Designing a minibinder for a Pristionchus ubiquitin-like protein

The target is a ubiquitin-like domain-containing protein from Pristionchus, or possibly one domain of it. The site is a largely hydrophobic patch of strands and loops, with some polar and charged residues.

Target sequence: MDQLQSSDGVTVKLVLVCGKSASFLFPSTSTAGEITEAVHVDWPSEWEDEKVENSSMLKLIYHGRFLHGSVSLQTLGFEAGSATAMHLVTRESLPQPDSKEKQSNRKQRRCCNCCSLS

Starting binder, 93 residues: GDDEFTPEEAEAMLTAFISFMSQMTEEQRAKISRRDLRVFQERFIEAFEGGVSEEAFEELHRDILRLFERVSPEYAAQLKAFWERIRERRRRR

Predicted starting complex, target first:
Amino acid sequence: MDQLQSSDGVTVKLVLVCGKSASFLFPSTSTAGEITEAVHVDWPSEWEDEKVENSSMLKLIYHGRFLHGSVSLQTLGFEAGSATAMHLVTRESLPQPDSKEKQSNRKQRRCCNCCSLS
Amino acid sequence: GDDEFTPEEAEAMLTAFISFMSQMTEEQRAKISRRDLRVFQERFIEAFEGGVSEEAFEELHRDILRLFERVSPEYAAQLKAFWERIRERRRRR
């Protein structure tokens, strides 16, 4: 029952590196991680050439910084009825996303590799 | 250190790149591969995560410049001018 009207949420315009953009409506309690997941699930058809395999490959940039996945729109100061724009970038190669493979080389280092293999 | 790009400088590069991409015709856009965009995004992400050296950004700029030269001499010229403005601001800090 989370029907949102523009006056009840934050309008977030996401701009891709290729120049395409689209606007989405989110509750102010939404976090960056929830936003990227929702956008990945309901990926615009106009963006088909930009589609990635999972939401962990998506990153949001606002005012010169990446948003940590736990940062909410209200933590950024947005209230219902607000509008903003953010850049949406993708990581499609190295480093690899966290996929069903569960690779442990995220950030290009494993604890065991740091301690034993150096 | 002072030789690394700030998040503000890196975001300005991203904004400019997107502005150029959004102005391109479909024919011009077709000359820019998905690999080209992936390389740009990877190097850009590194700037935001760890402070990429000026040398690394200069190398990225040269690669993008060669790409834009294939697409349009006018975009290549605009990119050069934009990058020089970034260099100017860095010298004045």
């Amino acid at each position: 029952m989370d029907q949102l009207q523009s006056s009840d949420g934050v309008t977030v315009k996401l701009v891709l590196v290729c120049g395409k953009s689209a606007s989405f409506l989110f509750p102010s309690t939404s976090t960056a991680g929830e936003i990227t997941e929702a956008v990945h699930v309901d990926w615009p058809s106009e963006w088909e050439d930009e589609k990635v395999e999972n939401s962990s490959m998506l990153k949001l940039i606002y005012h010169g910084r990446f948003l940590h996945g736990s940062v909410s729109l209200q933590t950024l100061g947005f209230e219902a009825g607000s509008a903003t724009a953010m850049h949406l970038v993708t990581r499609e190669s190295l480093p690899q996303p966290d996929s069903k493979e569960k690779q442990s080389n995220r950030k290009q280092r494993r604890c065991c590799n740091c301690c034993s293999l150096s | 250190g002072d030789d690394e790009f700030t998040p503000e400088e890196a975001e300005a590069m991203l904004t400019a790149f997107i502005s150029f991409m959004s102005q391109m015709t479909e024919e011009q856009r077709a000359k820019i591969s998905r690999r080209d965009l992936r390389v740009f995004q990877e190097r850009f992400i590194e700037a935001f995560e760890g402070g990429v050296s000026e040398e690394a950004f200069e190398e990225l700029h040269r690669d993008i410049l060669r790409l834009f030269e294939r697409v349009s001499p006018e975009y290549a010229a605009q990119l050069k001018a934009f990058w020089e403005r970034i260099r100017e601001r860095r010298r004045r800090r």

The binder's first helix lies against target Val15 through Gly19, His63, Gly64 and His87. Its third helix shares some of these and also reaches target Ile61, Phe66 and Val89 through Glu92. Every structure and binding verdict here comes from computation rather than experiment. Each mutant is made from, and compared with, the best binder so far, called the template.

Problem. Leu14 to Lys, Arg34 to Tyr and Ile45 to Leu: good idea or bad idea for binding?

Solution. Bad idea; predicted binding drops sharply, and the mutant cannot be placed reliably on the target. In the template, Leu14 rests on target His87, Ile45 meets target Phe66, Val89 and Arg91, and Arg34 only grazes target Asp49. A charge at position 14 or a different branch at 45 could spoil the packing, but the effects cannot be separated. The template stays.

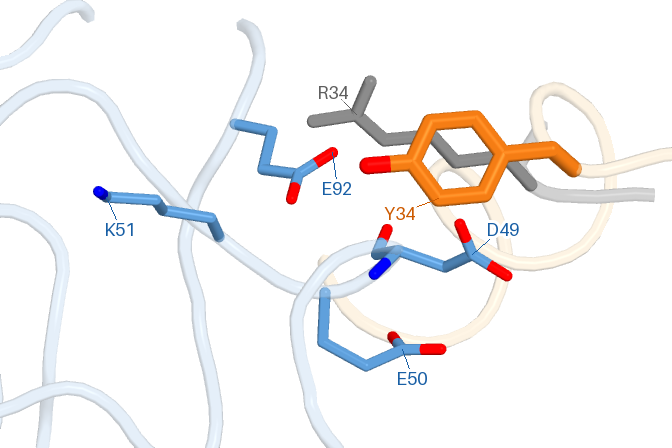
Arg34 to Tyr, laid onto the template's pose, with the old side chain gray, the new one orange and target Asp49, Glu50, Lys51 and Glu92 blue. Only one of the repeated predictions is pictured each time, with dashes for its possible hydrogen bonds; the text follows the consensus of the predictions, so the two can differ.

Problem. Is the Phe40 to Tyr mutant a better binder than the template?

Solution. No, it is predicted to be a poorer binder, and is dropped. Neither ring at this third-helix position keeps contact with the target, though binder Ile18 loses target Val15. The added hydroxyl may disturb the binder's own packing; the contacts offer no direct explanation.

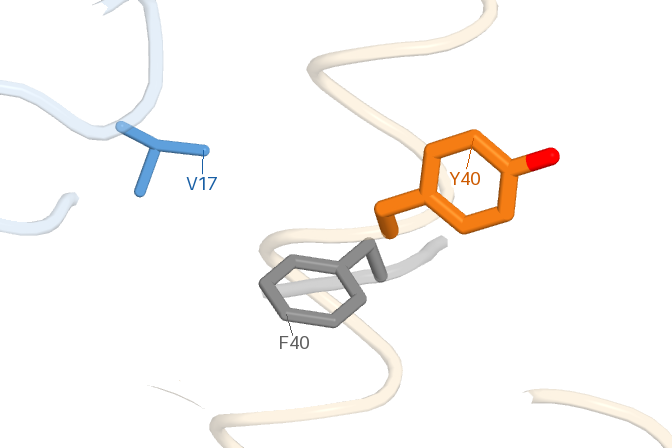
Phe40 to Tyr, shown with target Val17.

Problem. Tag the Phe48 to Leu mutant as better, worse or a tie.

Solution. A predicted tie. On the third helix, Phe48 covers target Ile61, Gly64 and Phe66, while the smaller leucine misses Phe66. Elsewhere, binder Glu42 gains a salt bridge to target Arg91 and binder Ile18 loses target Val15. Gains and losses may cancel, and the template stays.

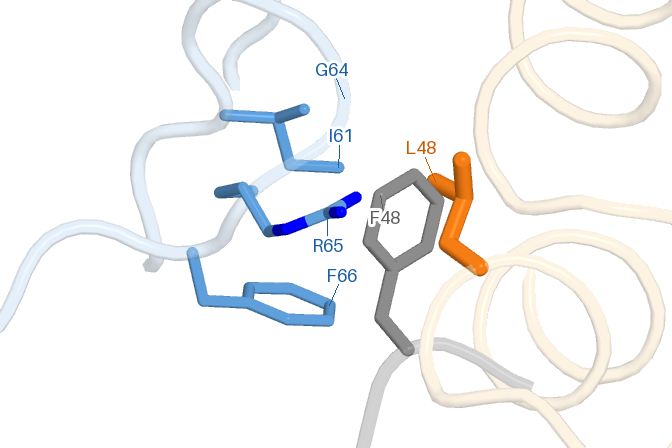
Phe48 to Leu beside target Ile61, Gly64, Arg65 and Phe66.

Problem. Describe how the Ile18 to Val mutant binds compared with the template.

Solution. It is predicted to bind more tightly, and becomes the template. Ile18, on the first helix, touches target Val15, Leu16, Val17 and His87; valine keeps only Val15 and Val17. The gain therefore does not come from added contacts. Perhaps the shorter side chain, still branched and hydrophobic, fits more easily against the target strand.

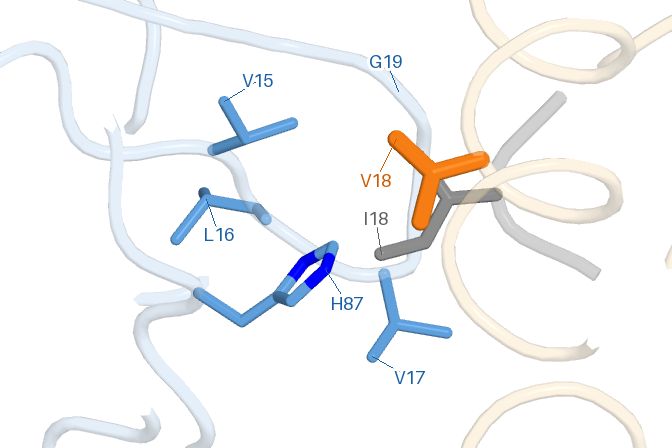
Ile18 to Val among target Val15, Leu16, Val17, Gly19 and His87.

Problem. What do Glu42 to Arg, Phe48 to Leu and Gln78 to Lys together do to affinity?

Solution. They raise predicted affinity, and all are carried forward. Leu48 here reaches target Ile61, Gly64 and Phe66, as phenylalanine does. Glu42 only brushes target Arg91, Arg42 has no lasting partner, and position 78 on the fifth helix has none before or after. The binder becomes more positive, but the contacts do not explain the gain, and Leu48 alone ties in the earlier template.

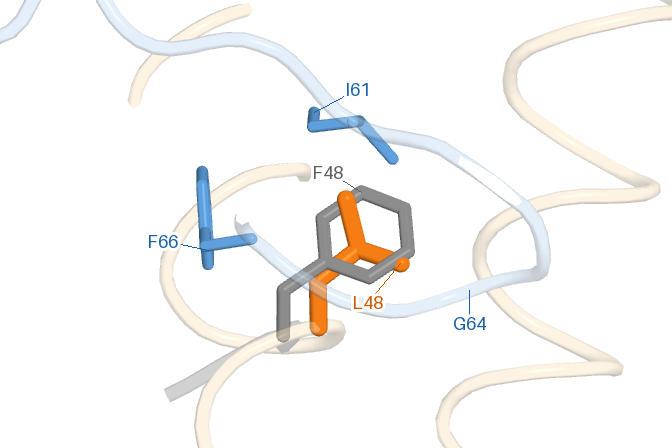
Phe48 to Leu near target Ile61, Gly64 and Phe66, with the old binder laid onto the new pose.

Problem. Do Ala10 to Val and His61 to Tyr leave the target bound more firmly?

Solution. Yes, more firmly in the model, and this mutant becomes the template. Neither position, on the first and fourth helices respectively, holds the target before or after. However, binder Glu11 gains contact with target His87, and binder Val18 with target Leu16. One or both larger side chains may adjust how the first helix sits.

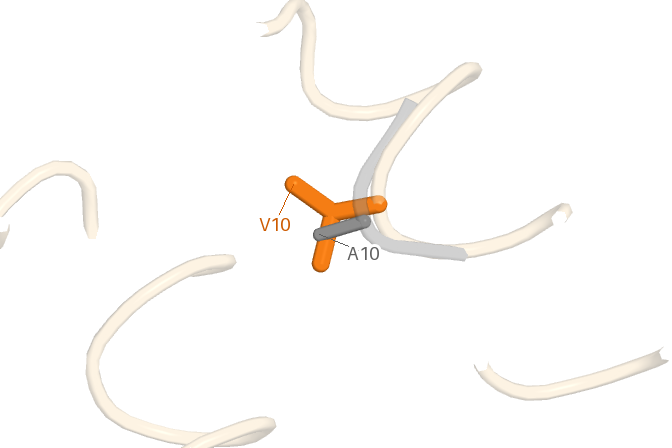
Ala10 to Val, with no target residue close enough to draw.

Problem. Are Phe17 to Ser and Glu49 to Phe a good idea for binding?

Solution. A bad idea; computed binding falls steeply. Serine loses the contact that Phe17 makes from the first helix to target Val17. On the third helix, Phe49 still touches target Phe66 but cannot form glutamate's salt bridge to target Arg91. Hydrogen bonds from binder Glu11 to the target His63 backbone and binder Thr15 to target His87 also go, as does binder Val18's contact with target Leu16. This suggests a loosened first helix. Neither change is kept.

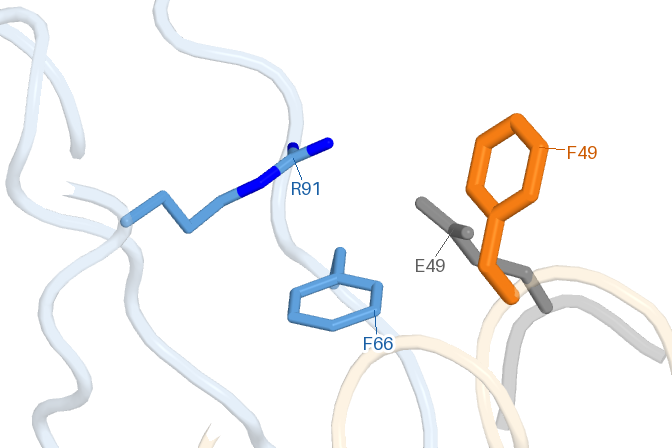
Glu49 to Phe beside target Phe66 and Arg91.

Problem. Does Gln41 to Glu make a better binder than the template?

Solution. No, they are predicted to be on par, so the template stays. Both side chains reach from the third helix to target Val17, Val89 and Thr90 and hydrogen bond to the Thr90 backbone. Glutamate loses a further hydrogen bond to that threonine, but its similar shape apparently suffices.

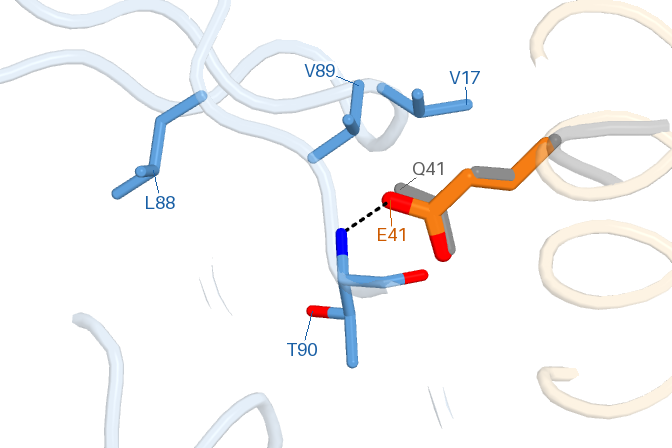
Gln41 to Glu near target Val17, Leu88, Val89 and Thr90, with the old binder laid onto the new pose.

Problem. Better, worse or a tie: Phe17 to Thr, Met21 to Leu and Leu48 to Phe?

Solution. Worse, by prediction, and not kept. Position 21 still meets target Cys18, and position 48 keeps its partners. Thr17, however, loses target Val17, and binder Glu11 loses target His87. As with serine, a small polar residue at 17 probably cannot replace the ring, though that change is not isolated.

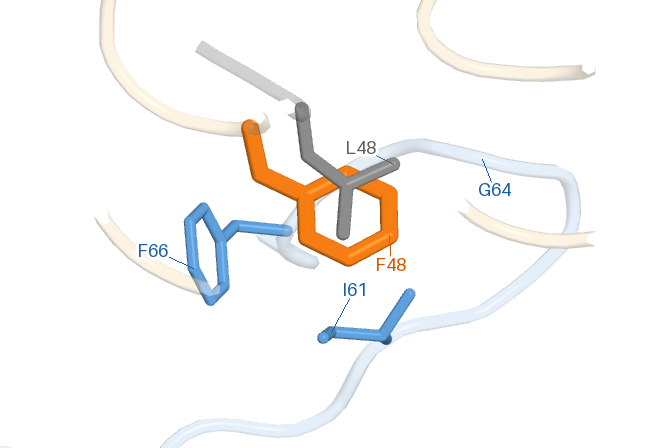
Leu48 to Phe against target Ile61, Gly64 and Phe66.

Problem. How does a mutant with Gly1 to Ser, Glu11 to Asp and Met24 to Leu bind compared with the template?

Solution. It is expected to bind about as well, and the template stays. Loop positions 1 and 24 remain off the interface. Glu11 touches target Ile61, His63, Gly64 and His87 and hydrogen bonds to the His63 and Gly64 backbone; the shorter aspartate merely touches His63. Binder Val18 and Gln41 also lose some packing. New contacts from binder Pro7, Val10 and Leu14 to target Arg65, Gly64 and Ile61, respectively, may compensate.

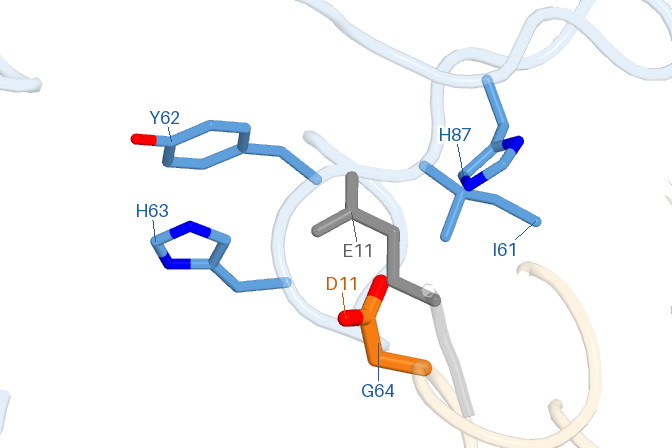
Glu11 to Asp beside target Ile61 through Gly64 and His87.

Problem. What does Glu11 to Leu do to affinity?

Solution. It reduces predicted affinity and is discarded. Leucine still lies against target His63 and Gly64, but its side chain cannot hydrogen bond to their backbone, and it misses target Ile61 and His87. Binder Pro7 also loses target Gly64, and binder Val18 loses target Leu16. A new salt bridge from binder Arg34 to target Asp49 seems insufficient to compensate. This target loop appears to prefer an acidic partner.

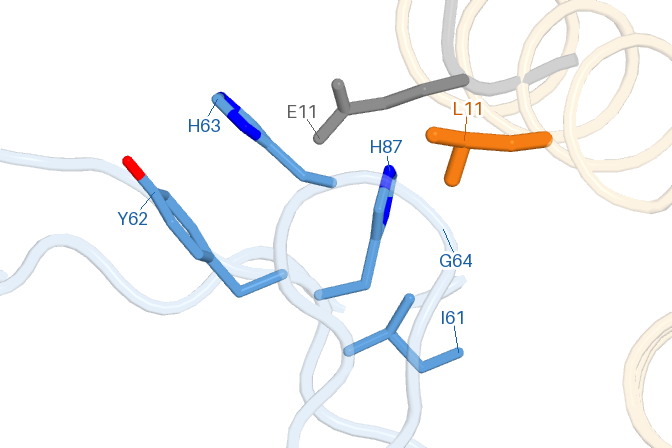
Glu11 to Leu beside target Ile61 through Gly64 and His87.

Problem. Is the target held more firmly after Leu48 to Met and Glu49 to Gln?

Solution. No, about as firmly in the model, so the template stays. Flexible, hydrophobic methionine covers the same target residues as leucine. Gln49 keeps target Phe66 but gives up the salt bridge to target Arg91, which suggests that bridge is dispensable. Binder Pro7 and Val18 lose target Gly64 and Leu16, respectively, without evident cost.

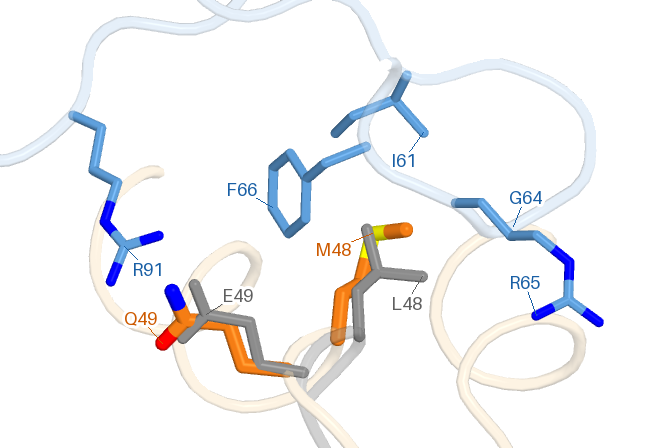
Leu48 to Met and Glu49 to Gln, with target Ile61, Gly64, Arg65, Phe66 and Arg91.

Problem. Leu14 to Val, Leu37 to Ile and Glu49 to Leu: good or bad for binding?

Solution. Bad; predicted binding drops, and none is kept. Val14 still touches target His87, and Ile37, on the third helix, keeps target Cys18 and adds target Val17, which binder Phe44 now meets too. Leu49 retains target Phe66 without the salt bridge. Since the Gln49 mutant tolerates losing that bridge, the contacts leave the drop unexplained. Less bulk at 14 or lost polarity at 49 might contribute.

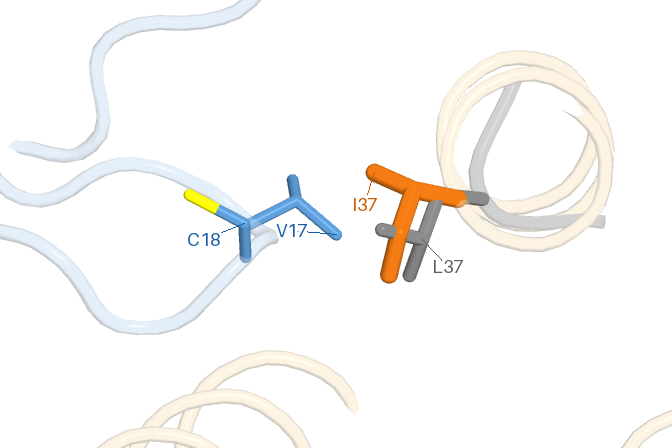
Leu37 to Ile next to target Val17 and Cys18.

Problem. Is a mutant with Phe17 to Asn, Leu37 to Gly and Glu49 to Arg a better binder than the template?

Solution. No, it is predicted to be far poorer, with no trustworthy bound arrangement, and is dropped. The changes remove the hydrophobic side chains covering target Val17 and Cys18 and put a positive charge where Glu49 pairs with target Arg91. Glycine may also weaken the third helix. Any of these could contribute.

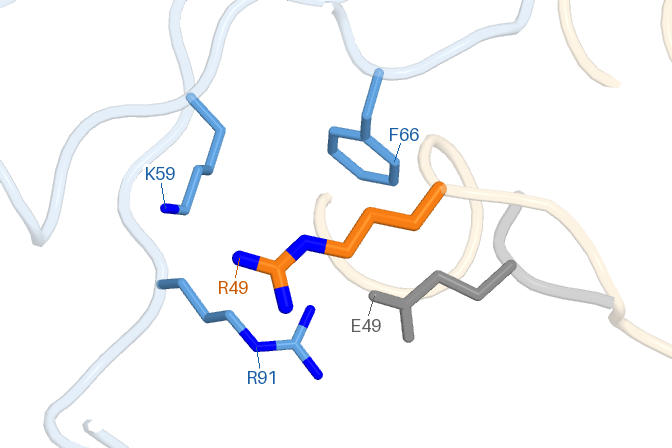
Glu49 to Arg, laid onto the template's pose, with target Lys59, Phe66 and Arg91.

Problem. Classify the mutant with Glu11 to Tyr, Met21 to Ile and Arg38 to Tyr as better, worse or a tie.

Solution. Worse, as computed, so the template stays. Ile21 keeps target Cys18, and position 38 only skims target Glu92 either way. Tyr11 retains glutamate's neighbors but not its hydrogen bonds to the target backbone. Binder Thr15 loses its bond to target His87, and binder Pro7 and Val18 lose some packing. Bulk at 11 seems a poor substitute for a carboxylate, although the other changes may share the blame.

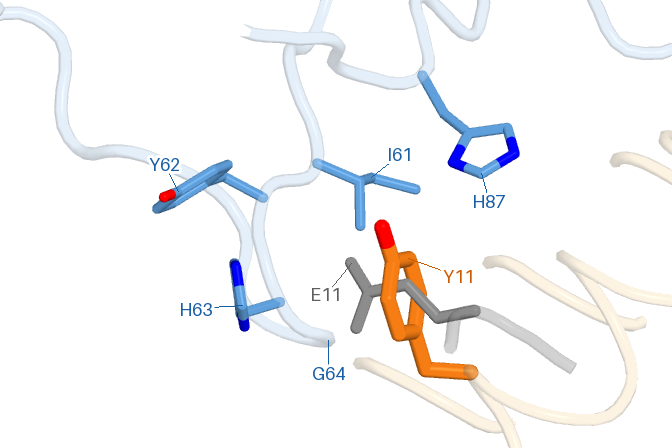
Glu11 to Tyr beside target Ile61 through Gly64 and His87.

Problem. Describe binding after Glu4 to Thr and Gln41 to Glu.

Solution. Modelled binding is about the same as the template's, and neither change is kept. Loop position 4 has no stable target partner in either form. Glu41 again preserves the packing and the bond to the target Thr90 backbone, supporting the idea that glutamine's additional bond matters little.

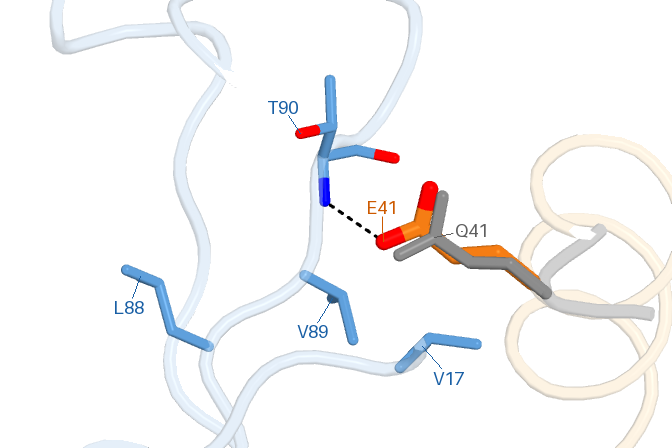
Gln41 to Glu with target Val17, Leu88, Val89 and Thr90.

Problem. How does Leu65 to Phe affect affinity?

Solution. It leaves predicted affinity essentially alone, and the template stays. Neither residue at this fourth-helix position engages the target, and the binder apparently accommodates the larger hydrophobic side chain.

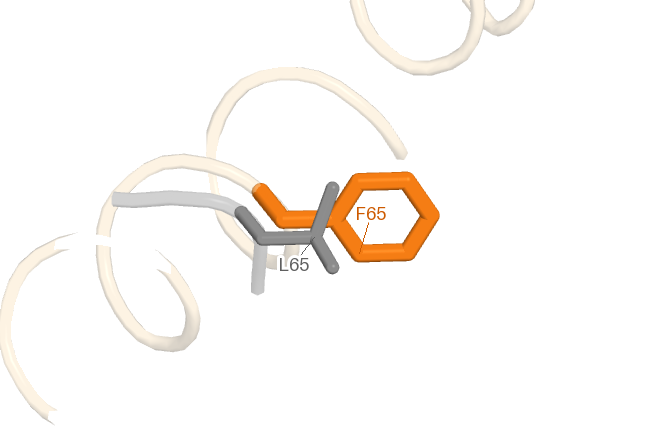
Leu65 to Phe, with no target residue near enough to show.

Problem. Do Pro7 to Ala, Glu11 to Leu and Gln41 to Leu leave the target bound more firmly?

Solution. No, far less firmly by prediction, and no dependable complex emerges. In the template, Pro7 rests on target Gly64, while Glu11 and Gln41 hydrogen bond to separate stretches of target backbone. Leucine side chains can make none of those bonds. Leu11 is unfavorable alone, so the changes at 7, 41 or both probably deepen the loss. The mutant is dropped.

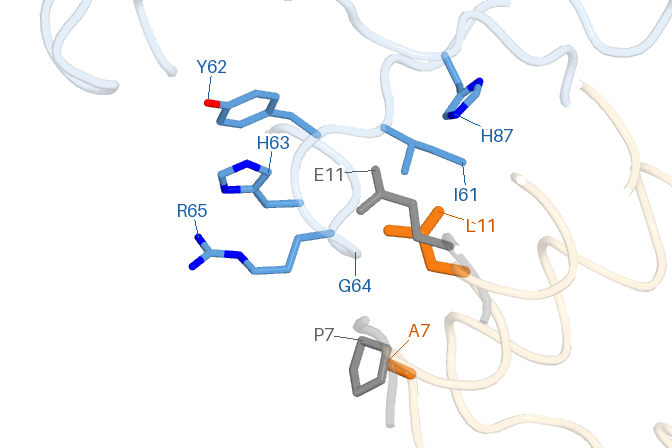
Glu11 to Leu and Pro7 to Ala, with target Ile61 through Arg65 and His87.

The best design overall carries Ala10 to Val, Ile18 to Val, Glu42 to Arg, Phe48 to Leu, His61 to Tyr and Gln78 to Lys. It is predicted to bind far better than the starting binder, with a confidently modelled interface.

Final sequence: GDDEFTPEEVEAMLTAFVSFMSQMTEEQRAKISRRDLRVFQRRFIEALEGGVSEEAFEELYRDILRLFERVSPEYAAKLKAFWERIRERRRRR

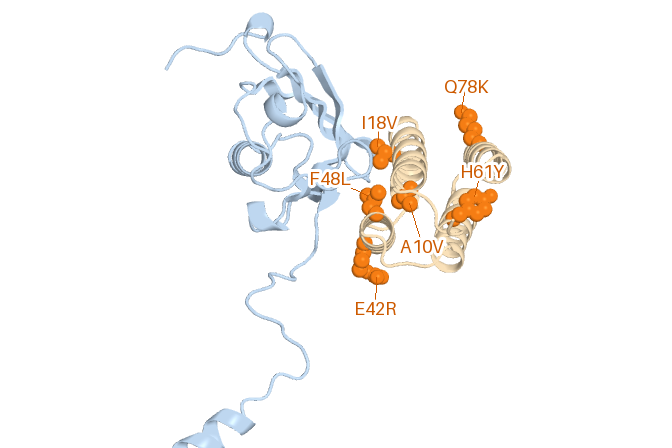
The final complex, with the target pale blue, the binder pale orange and side chains that differ from the start as orange spheres.

The predictions favor a binder with hydrophobic faces on two helices. On the first, Leu14 meets target His87, Phe17 meets target Val17, Met21 meets target Cys18, and position 18 does better with valine than isoleucine. On the third, Leu37 covers target Cys18, while Ile45 and Leu48 flank target Phe66. Position 48 appears to accept leucine, methionine or phenylalanine.

They also favor polar anchors: an acidic residue at binder position 11 facing target His63 and Gly64, Thr15 bonding to target His87, and glutamine or glutamate at both 41, by target Thr90, and 49, by target Phe66. They disfavor leucine at 11 and tyrosine at 40. On the less certain evidence of combined changes, they also argue against tyrosine at 11, lysine at 14, small polar residues at 17, glycine at 37, leucine at 41, and hydrophobic or positive side chains at 49.